The target is structural protein 3 from Pseudomonas phage PAJU2.

Target sequence: AKNNVVKAQGTDLYFIDPDTHVVMNAGCITSLSGIDTSIDQIETTCLNETARSYVAGLATPGTATFSINTNPQDPVHIRLLELKNAGVSLDWAVGWSDGTSAPTAVLDSSGEYDFDVPADRSWLLFEGYMNSFSFEFAQNAVVTSSIGIQVSGEPVLIPKSTS

Starting nanobody, numbered sequentially along the chain: QVQLVESGGALVQPGGSLRLSCAASGFLFSITSMRWYRQAPGKEREWVAAIKIYKSRTTYEDSVKGRFTISRDDARNTVYLQMNSLKPEDTAVYYCAARDARRTDDSYTEEGYLHWGQGTQVTVSS

Predicted starting complex, target first:
């Protein structure tokens, strides 16, 4: 029997509209990758050492990429493009296929909004702004867009709750 | 159980600086957004600063922008508030508050989905 793995099919990508505080589903995404942050090395090797030595340096955020089948009649796709052109940093949530529930957004007296994610699903949360939004017109294909997100800070994995 | 314990409150002169700490236990700190609130005598509790779980975004109430800095140390389960250029109107009990990113049961109020500390007194006077 297979281990308890989580399939990529059934993944949802959500973001919070920074103006309305409404959680939006990015829709039919066909791929999602690159959600990462790495830590630079600062070399401290001395001439009298026989091996390189290092200390941790700055965190280097990765670039996430997702693809959609672009639909100009979908208001979410139009809103994504508007937000990309505005250069606004967004809150993103990846819902894994081990559940189907959608997140909500909460707004408290801070004026700051956060995702409130269901416990019956695994989540990968991150912050970033879209830095690219392409349109590709290929023979024998639907119109697609590849959307790049410059990740900010550290993505956070929230496992589905076990009983 | 969930515990938030503030420390570092003191009496300081106007223009002085103070660093508050909030030690957290009993929950998964890495998925918890952290906030500072304050309550002056006879006034309602007001938000001061917030830091998101990603560590990349901090927000501040307008009257403290440029003077206060929130930060977090996930390895030590601690959130900090560095307060510079303190003014008499900053006098208050300062509270640390936490919100787990996972959905709470059925609350729609701030008190229902935030965990609160006991508070630490900051007094700014000559």
């Amino acid at each position: 029997a297979k281990n308890n793995v989580v399939k990529a099919q059934g993944t949802d990508l959500y973001f919070i509209d920074p103006d309305t505080h409404v959680v939006m589903n990015a829709g039919c995404i066909t791929s999602l990758s690159g959600i990462d942050t790495s830590i630079d090395q600062i070399e401290t090797t001395c001439l009298n050492e026989t091996a390189r030595s290092y200390v941790a340096g700055l965190a280097t955020p990765g670039t996430a990429t997702f693809s959609i089948n672009t639909n100009p009649q979908d208001p979410v796709h139009i809103r994504l493009l508007e937000l990309k052109n505005a250069g606004v940093s967004l809150d993103w949530a990846v819902g894994w296929s081990d559940g189907t529930s959608a997140p909500t957004a909460v707004l408290d007296s801070s004026g700051e909004y956060d995702f409130d994610v269901p416990a019956d699903r695994s989540w990968l949360l991150f912050e970033g702004y879209m830095n690219s939004f392409s349109f590709e017109f290929a023979q024998n294909a639907v119109v697609t867009s590849s959307i790049g997100i410059q990740v900010s800070g550290e993505p956070v994995l929230i496992p589905k709750s076990t009983s | 159980q969930v515990q938030l314990v503030e420390s570092g409150g003191a009496l300081v002169q106007p223009g002085g600086s103070l660093r508050l700490s909030c030690a957290a236990s009993g929950f998964l700190f890495s998925i918890t957004s952290m906030r500072w609130y304050r309550q002056a005598p006879g006034k309602e509790r007001e938000w001061v600063a917030a830091i998101k779980i990603y560590k990349s975004r901090t927000t501040y109430e307008d009257s403290v922008k440029g003077r206060f800095t929130i930060s977090r140390d996930d390895a030590r389960n601690t959130v900090y508030l560095q307060m510079n250029s303190l003014k008499p109107e900053d006098t208050a009990v300062y509270y640390c508050a936490a919100r787990d990113a996972r959905r709470t049961d059925d609350s729609y109020t701030e008190e229902g989905y935030l965990h609160w500390g006991q508070g630490t007194q900051v007094t700014v006077s000559s």

All structures and binding outcomes described here are computed, and none has been measured.

The first candidate, K52->F + Y113->H, underperforms the starting nanobody in silico by a wide margin. Binder K52, in CDR2, originally forms salt bridges with target D91, E112 and D114 and a hydrogen bond to the backbone of target Y113. The binder's own Y113, in CDR3, rests against target D108. The mutant cannot be placed reliably on the target, so its contacts are unknown. Removing a positive charge from an acidic patch with nothing to replace it may be costly, but this pair does not separate the mutations. The starting nanobody remains the current lead.

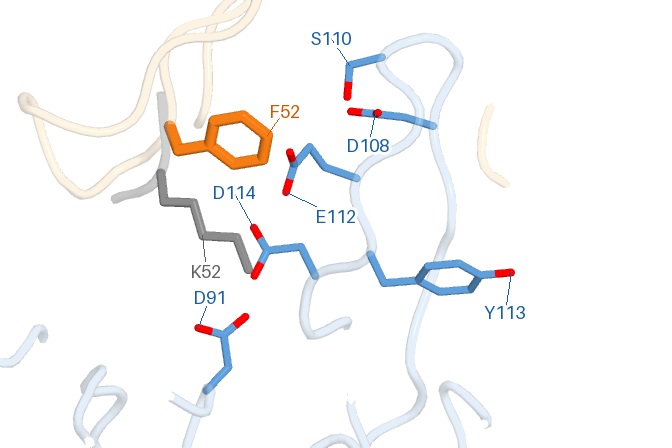
K52->F is shown with the old side chain in gray, the new one in orange, and target D91, D108, S110, E112, Y113 and D114 in blue. In every panel, a dashed line is a polar contact in that particular model; the discussion ignores those that don't recur across predictions.

R103->K, in CDR3, leaves predicted binding about the same. The arginine forms a salt bridge with target D116, lies against P118 and makes a backbone-to-backbone hydrogen bond with V117. Lysine gives up the salt bridge, but keeps the packing and that backbone bond, and adds a hydrogen bond to target T104. The exchange appears even, and it is not carried forward.

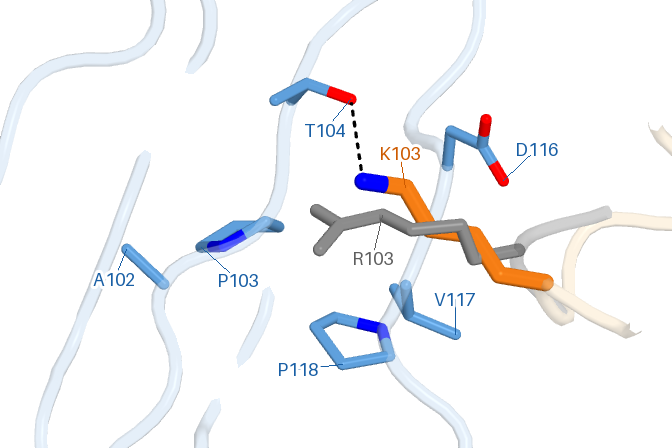
R103->K is shown with target T104, D116, V117 and P118.

With R57->Y, the nanobody is less likely to bind, by the model. This CDR2 arginine pairs with the carboxylates of target D91, E112 and E127. Tyrosine still lies against E127 but has no charge to offer, and neighboring binder S56 loses its hydrogen bond to that residue. Packing alone seems a poor substitute for charge complementarity here, so R57 stays.

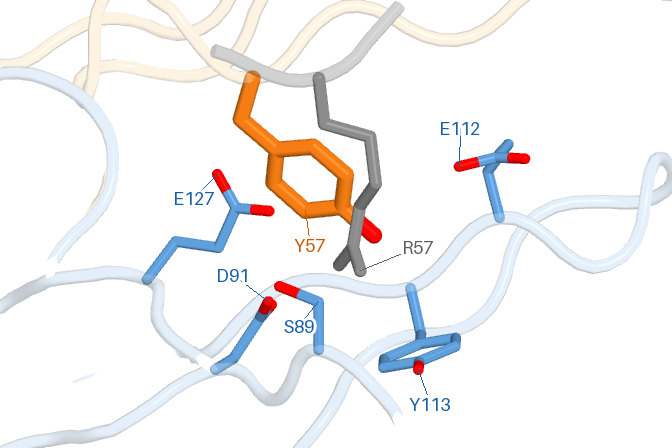
R57->Y appears beside target D91, E112, Y113 and E127.

The CDR1 mutation R35->N performs on a par with the current lead in silico. Arginine makes salt bridges to target D108 and D114, whereas the shorter, neutral asparagine finds no lasting partner. Meanwhile, binder K52 trades target D91 for D108, and binder Y54 gains hydrogen bonds to the backbone of target L125 and F126. These adjustments may offset the loss. The current lead is unchanged.

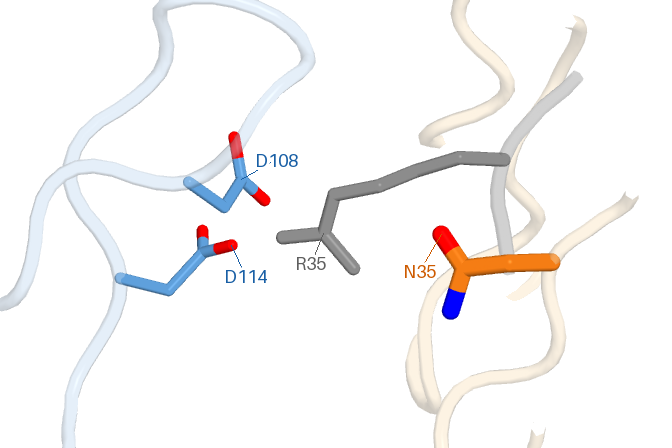
R35->N is drawn with target D108 and D114.

G112->Q, in the binder's CDR3, is predicted neither to stabilize nor to destabilize the complex. Neither residue engages the target consistently. The binder does shift, bringing its F29 against target P159 and breaking the salt bridges of its R35, but with no net benefit the glycine is retained.

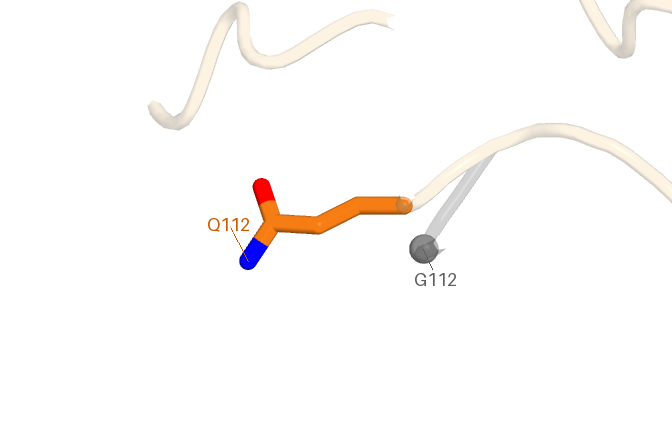
G112->Q is shown with the old binder overlaid on the new pose and no target residue near enough to draw.

The next candidate, S56->Y, underperforms in silico. The small CDR2 serine hydrogen-bonds to target E127 and fits against S152, while tyrosine holds no stable contact. The binder moves, and the salt bridges from binder R35 to target D114 and from binder K52 to target D91 disappear. The ring probably cannot reproduce the close polar fit of serine, and the mutation is dropped.

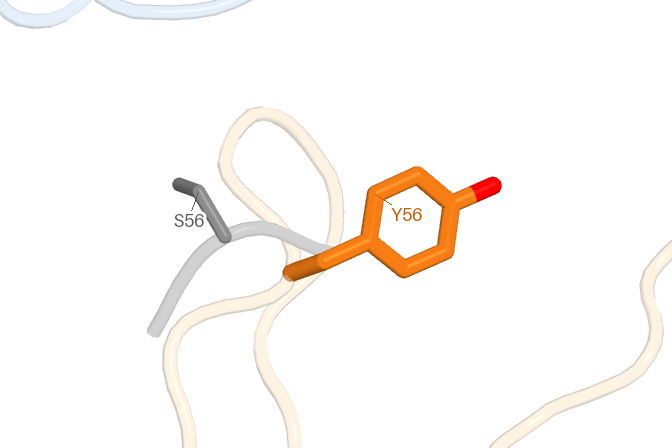
S56->Y is shown with the old binder superimposed on the new pose, with no target residue within drawing range.

K55->R + R99->K is about as likely to bind as the current lead, by the model. In CDR2, K55 has a salt bridge to target E154 that arginine does not maintain. In CDR3, lysine preserves the packing of R99 on target V106 and its salt bridge to D116, but lets go of D114 and the F115 backbone. New hydrogen bonds elsewhere, including one from binder R57 to target Y113, may compensate. Neither mutation is kept.

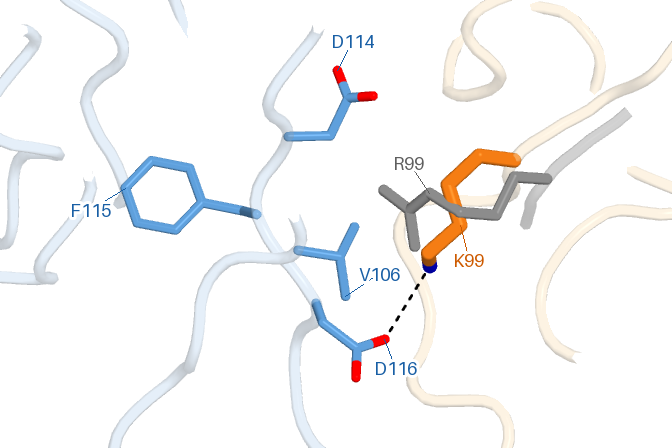
R99->K is shown among target V106, D114, F115 and D116.

Together, A101->F + R103->N are predicted to destabilize the complex. Both CDR3 positions keep their backbone hydrogen bonds with target V117. Phenylalanine adds packing against target L125 and I158, while asparagine hydrogen-bonds to target D116 and A119 but lacks the arginine's salt bridge to D116 and its contact with P118. Binder R35 also loses target D114. The lost charge pairs may outweigh the added packing, though neither mutation can be blamed alone. The current lead stands.

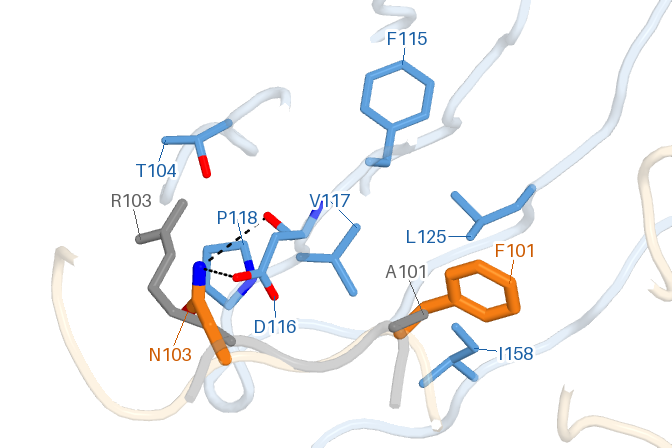
A101->F + R103->N are shown with target D116, V117, P118, L125 and I158.

S33->A + R102->L makes the nanobody far less likely to bind, by the model. In the current lead, S33 of CDR1 only grazes target D114, and R102 of CDR3 leans on target I158. The mutant yields no trustworthy arrangement of the complex, and these modest original contacts do not explain so large a drop. Both mutations are discarded.

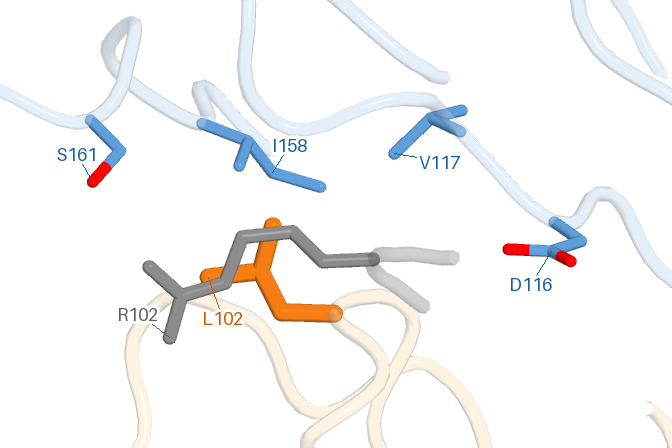
R102->L is drawn with target D116, V117, I158 and S161.

I31->Y, in CDR1, outperforms the current lead in silico. Isoleucine touches only target I158. Tyrosine keeps that contact, extends over V156 and hydrogen-bonds to the backbone of L157. This target strand offers both nonpolar side chains and polar backbone groups, which plausibly suits an aromatic ring tipped with a hydroxyl. The candidate becomes the current lead.

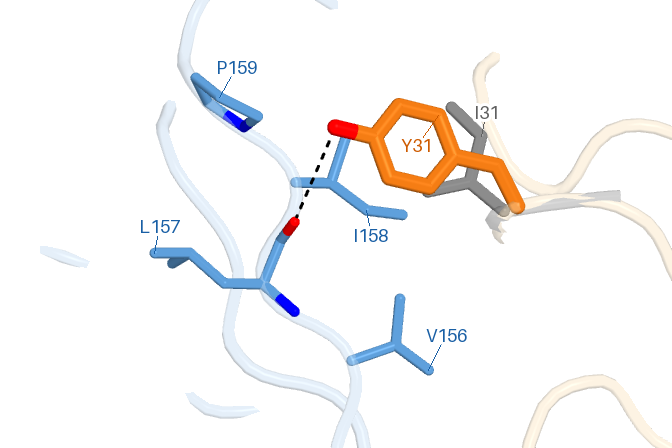
I31->Y appears alongside target V156, L157, I158 and P159.

Adding Y113->H to the binder is predicted to stabilize the complex slightly. In the current lead, this CDR3 tyrosine has no persistent target contact, whereas the smaller histidine settles against target V106. That modest packing could account for the gain, and H113 is carried forward with Y31. The result also points toward K52->F as the trouble in the first candidate, although the backgrounds differ.

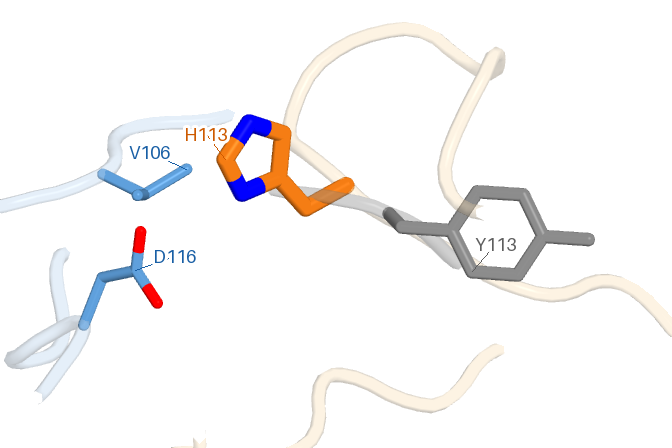
Binder Y113->H is shown with target V106 and D116.

The pair Y31->I + S56->G underperforms in silico. The restored isoleucine holds none of the tyrosine's contacts with target V156, L157 and I158, and glycine loses the serine's contacts with target E127 and S152. The binder also shifts, and its S33 and R35 lose their bonds to target D114. Undoing a favorable mutation probably contributes, but the share due to glycine is not isolated. Y31 and S56 remain.

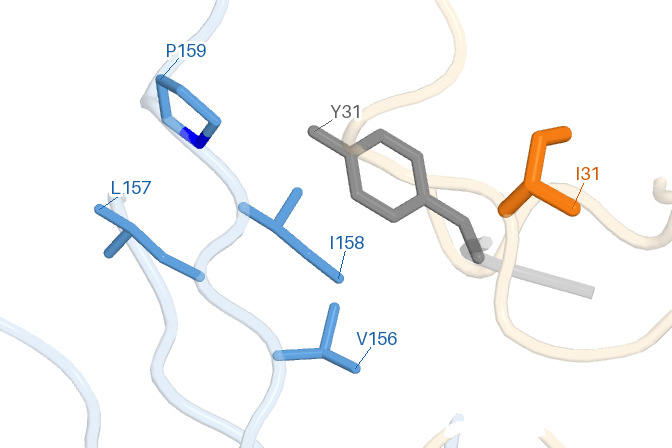
Y31->I is drawn beside target V156, L157, I158 and P159.

F29->Y, in CDR1, roughly ties with the current lead in silico. Phenylalanine has no regular partner on the target, while tyrosine rests on target P159 in a shifted pose. Binder S30 picks up target I158, but binder Y31 comes away from V156 and I158. One set of packing contacts seems to replace another, and the current lead stays as it is.

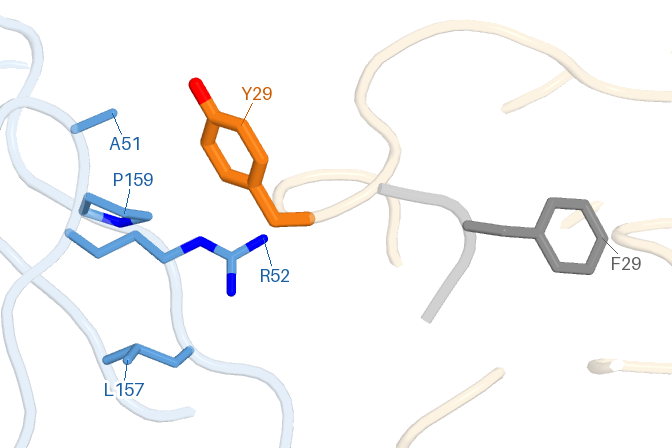
F29->Y is shown with target A51, R52, L157 and P159, with the old binder overlaid on the new pose.

The combination F29->Y + K52->F is more likely to bind than the current lead, by the model. Binder Y29 again meets target P159 as the pose shifts and Y31 loses its packing. At binder position 52, the salt bridges to target D91 and D114 and the hydrogen bond to the target Y113 backbone give way to a ring lying against E112 and D114. The acidic patch still has partners: binder K55 now pairs with target D91 and E112 and bonds to the Y113 backbone, while binder T32 gains a hydrogen bond to target D114.

Since F29->Y alone changes little, K52->F makes the difference in this background. Its contrast with the first candidate, which lacks Y29 and Y31, suggests that phenylalanine works when the rest of the binder supports a pose in which K55 takes over the old lysine's role. Both mutations enter the current lead.

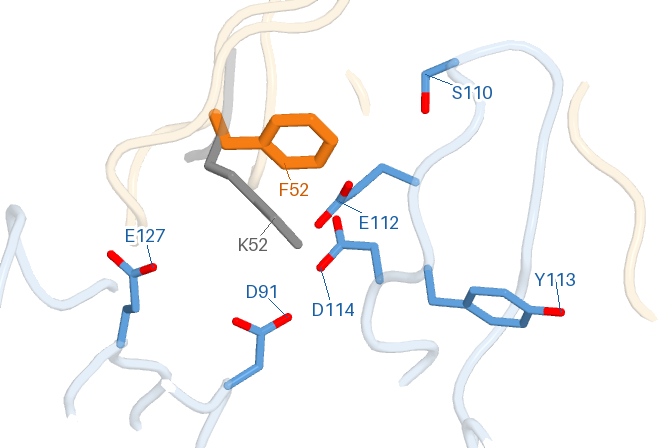
K52->F is shown among target D91, S110, E112, Y113, D114 and E127.

K55->N is predicted to destabilize the complex severely. Asparagine keeps contact with target E127 but loses the lysine's salt bridges to D91 and E112 and its hydrogen bond to the target Y113 backbone. Binder Y29 also leaves target P159, and binder T32 and F52 lose target D114. New bonds to target E127 and E154 do not make up for this. Position 55, which earlier tolerates an arginine in a paired mutation, now appears to anchor the pose through its positive charge. The lysine is retained.

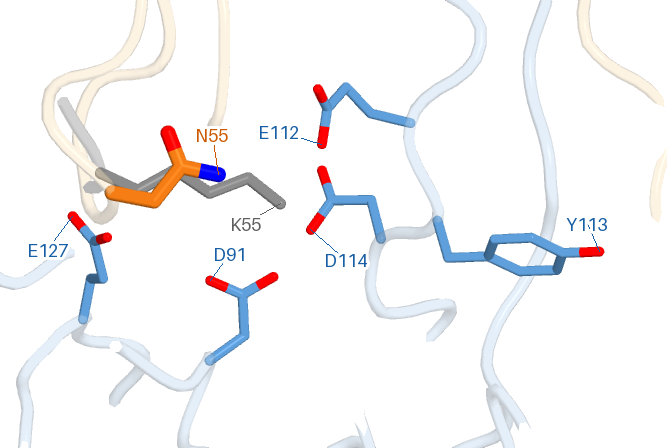
K55->N appears with target D91, E112, Y113, D114 and E127.

Binder H113->N makes no appreciable difference in silico. In the present pose, histidine only brushes target D116, and asparagine does the same. Small contacts come and go elsewhere, but the position now seems peripheral, and the current lead keeps H113.

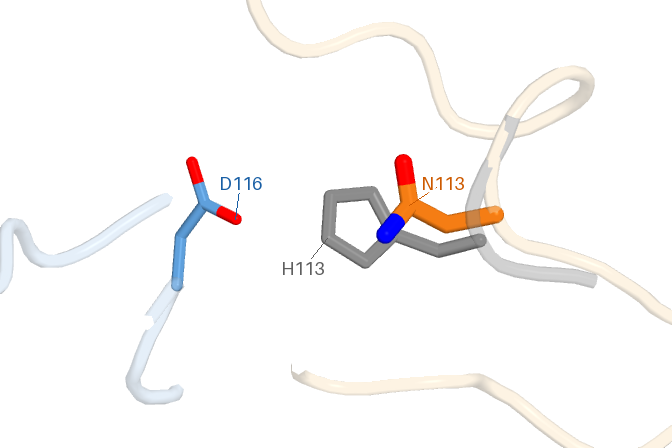
H113->N is shown near target D116.

The best design overall carries F29->Y + I31->Y + K52->F + Y113->H. It far outperforms the starting nanobody in silico, and its interface is predicted with confidence.

Its sequence is: QVQLVESGGALVQPGGSLRLSCAASGFLYSYTSMRWYRQAPGKEREWVAAIFIYKSRTTYEDSVKGRFTISRDDARNTVYLQMNSLKPEDTAVYYCAARDARRTDDSYTEEGHLHWGQGTQVTVSS

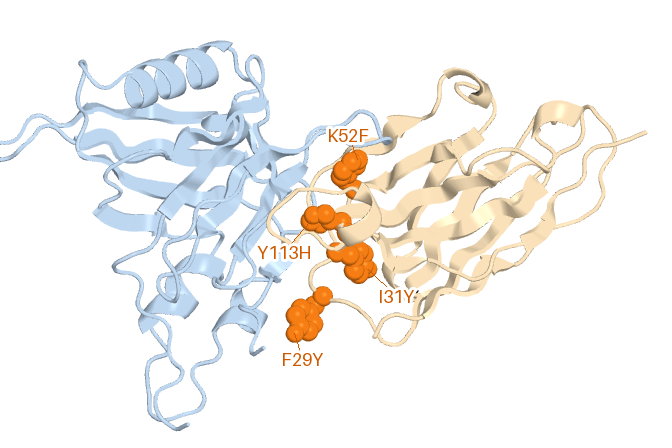
The whole complex is shown with the target in pale blue, the binder in pale orange and the side chains that differ from the start as orange spheres.

The predictions favor a binder that meets this acidic target with long, positively charged side chains. In CDR2, K55 serves target D91 and E112, and R57 also pairs with E112. Neutral replacements at either position underperform. Binder R35, R99 and R103 cover target D108, D114 and D116 and look more forgiving, since the starting design tolerates asparagine at 35 and lysine at 99 or 103. Backbone hydrogen bonds from binder positions 101 and 103 to target V117, and from binder Y54 to target E127, accompany these charge pairs.

Around the charges, the predictions favor well-placed aromatic rings: binder Y54 against target L125, F126 and V156, and F52 against target E112 and D114, apparently provided that a nearby lysine serves the acidic patch. CDR1 should lie along the target stretch from V156 to P159, through Y31 in the earlier pose or Y29 and S30 in the later one. Binder position 56 does best as a small, polar serine. The changes to avoid are stripping positive charge from CDR2 without a replacement, placing a bulky ring at 56, and the pairs A101->F + R103->N and S33->A + R102->L, whose individual effects remain unresolved.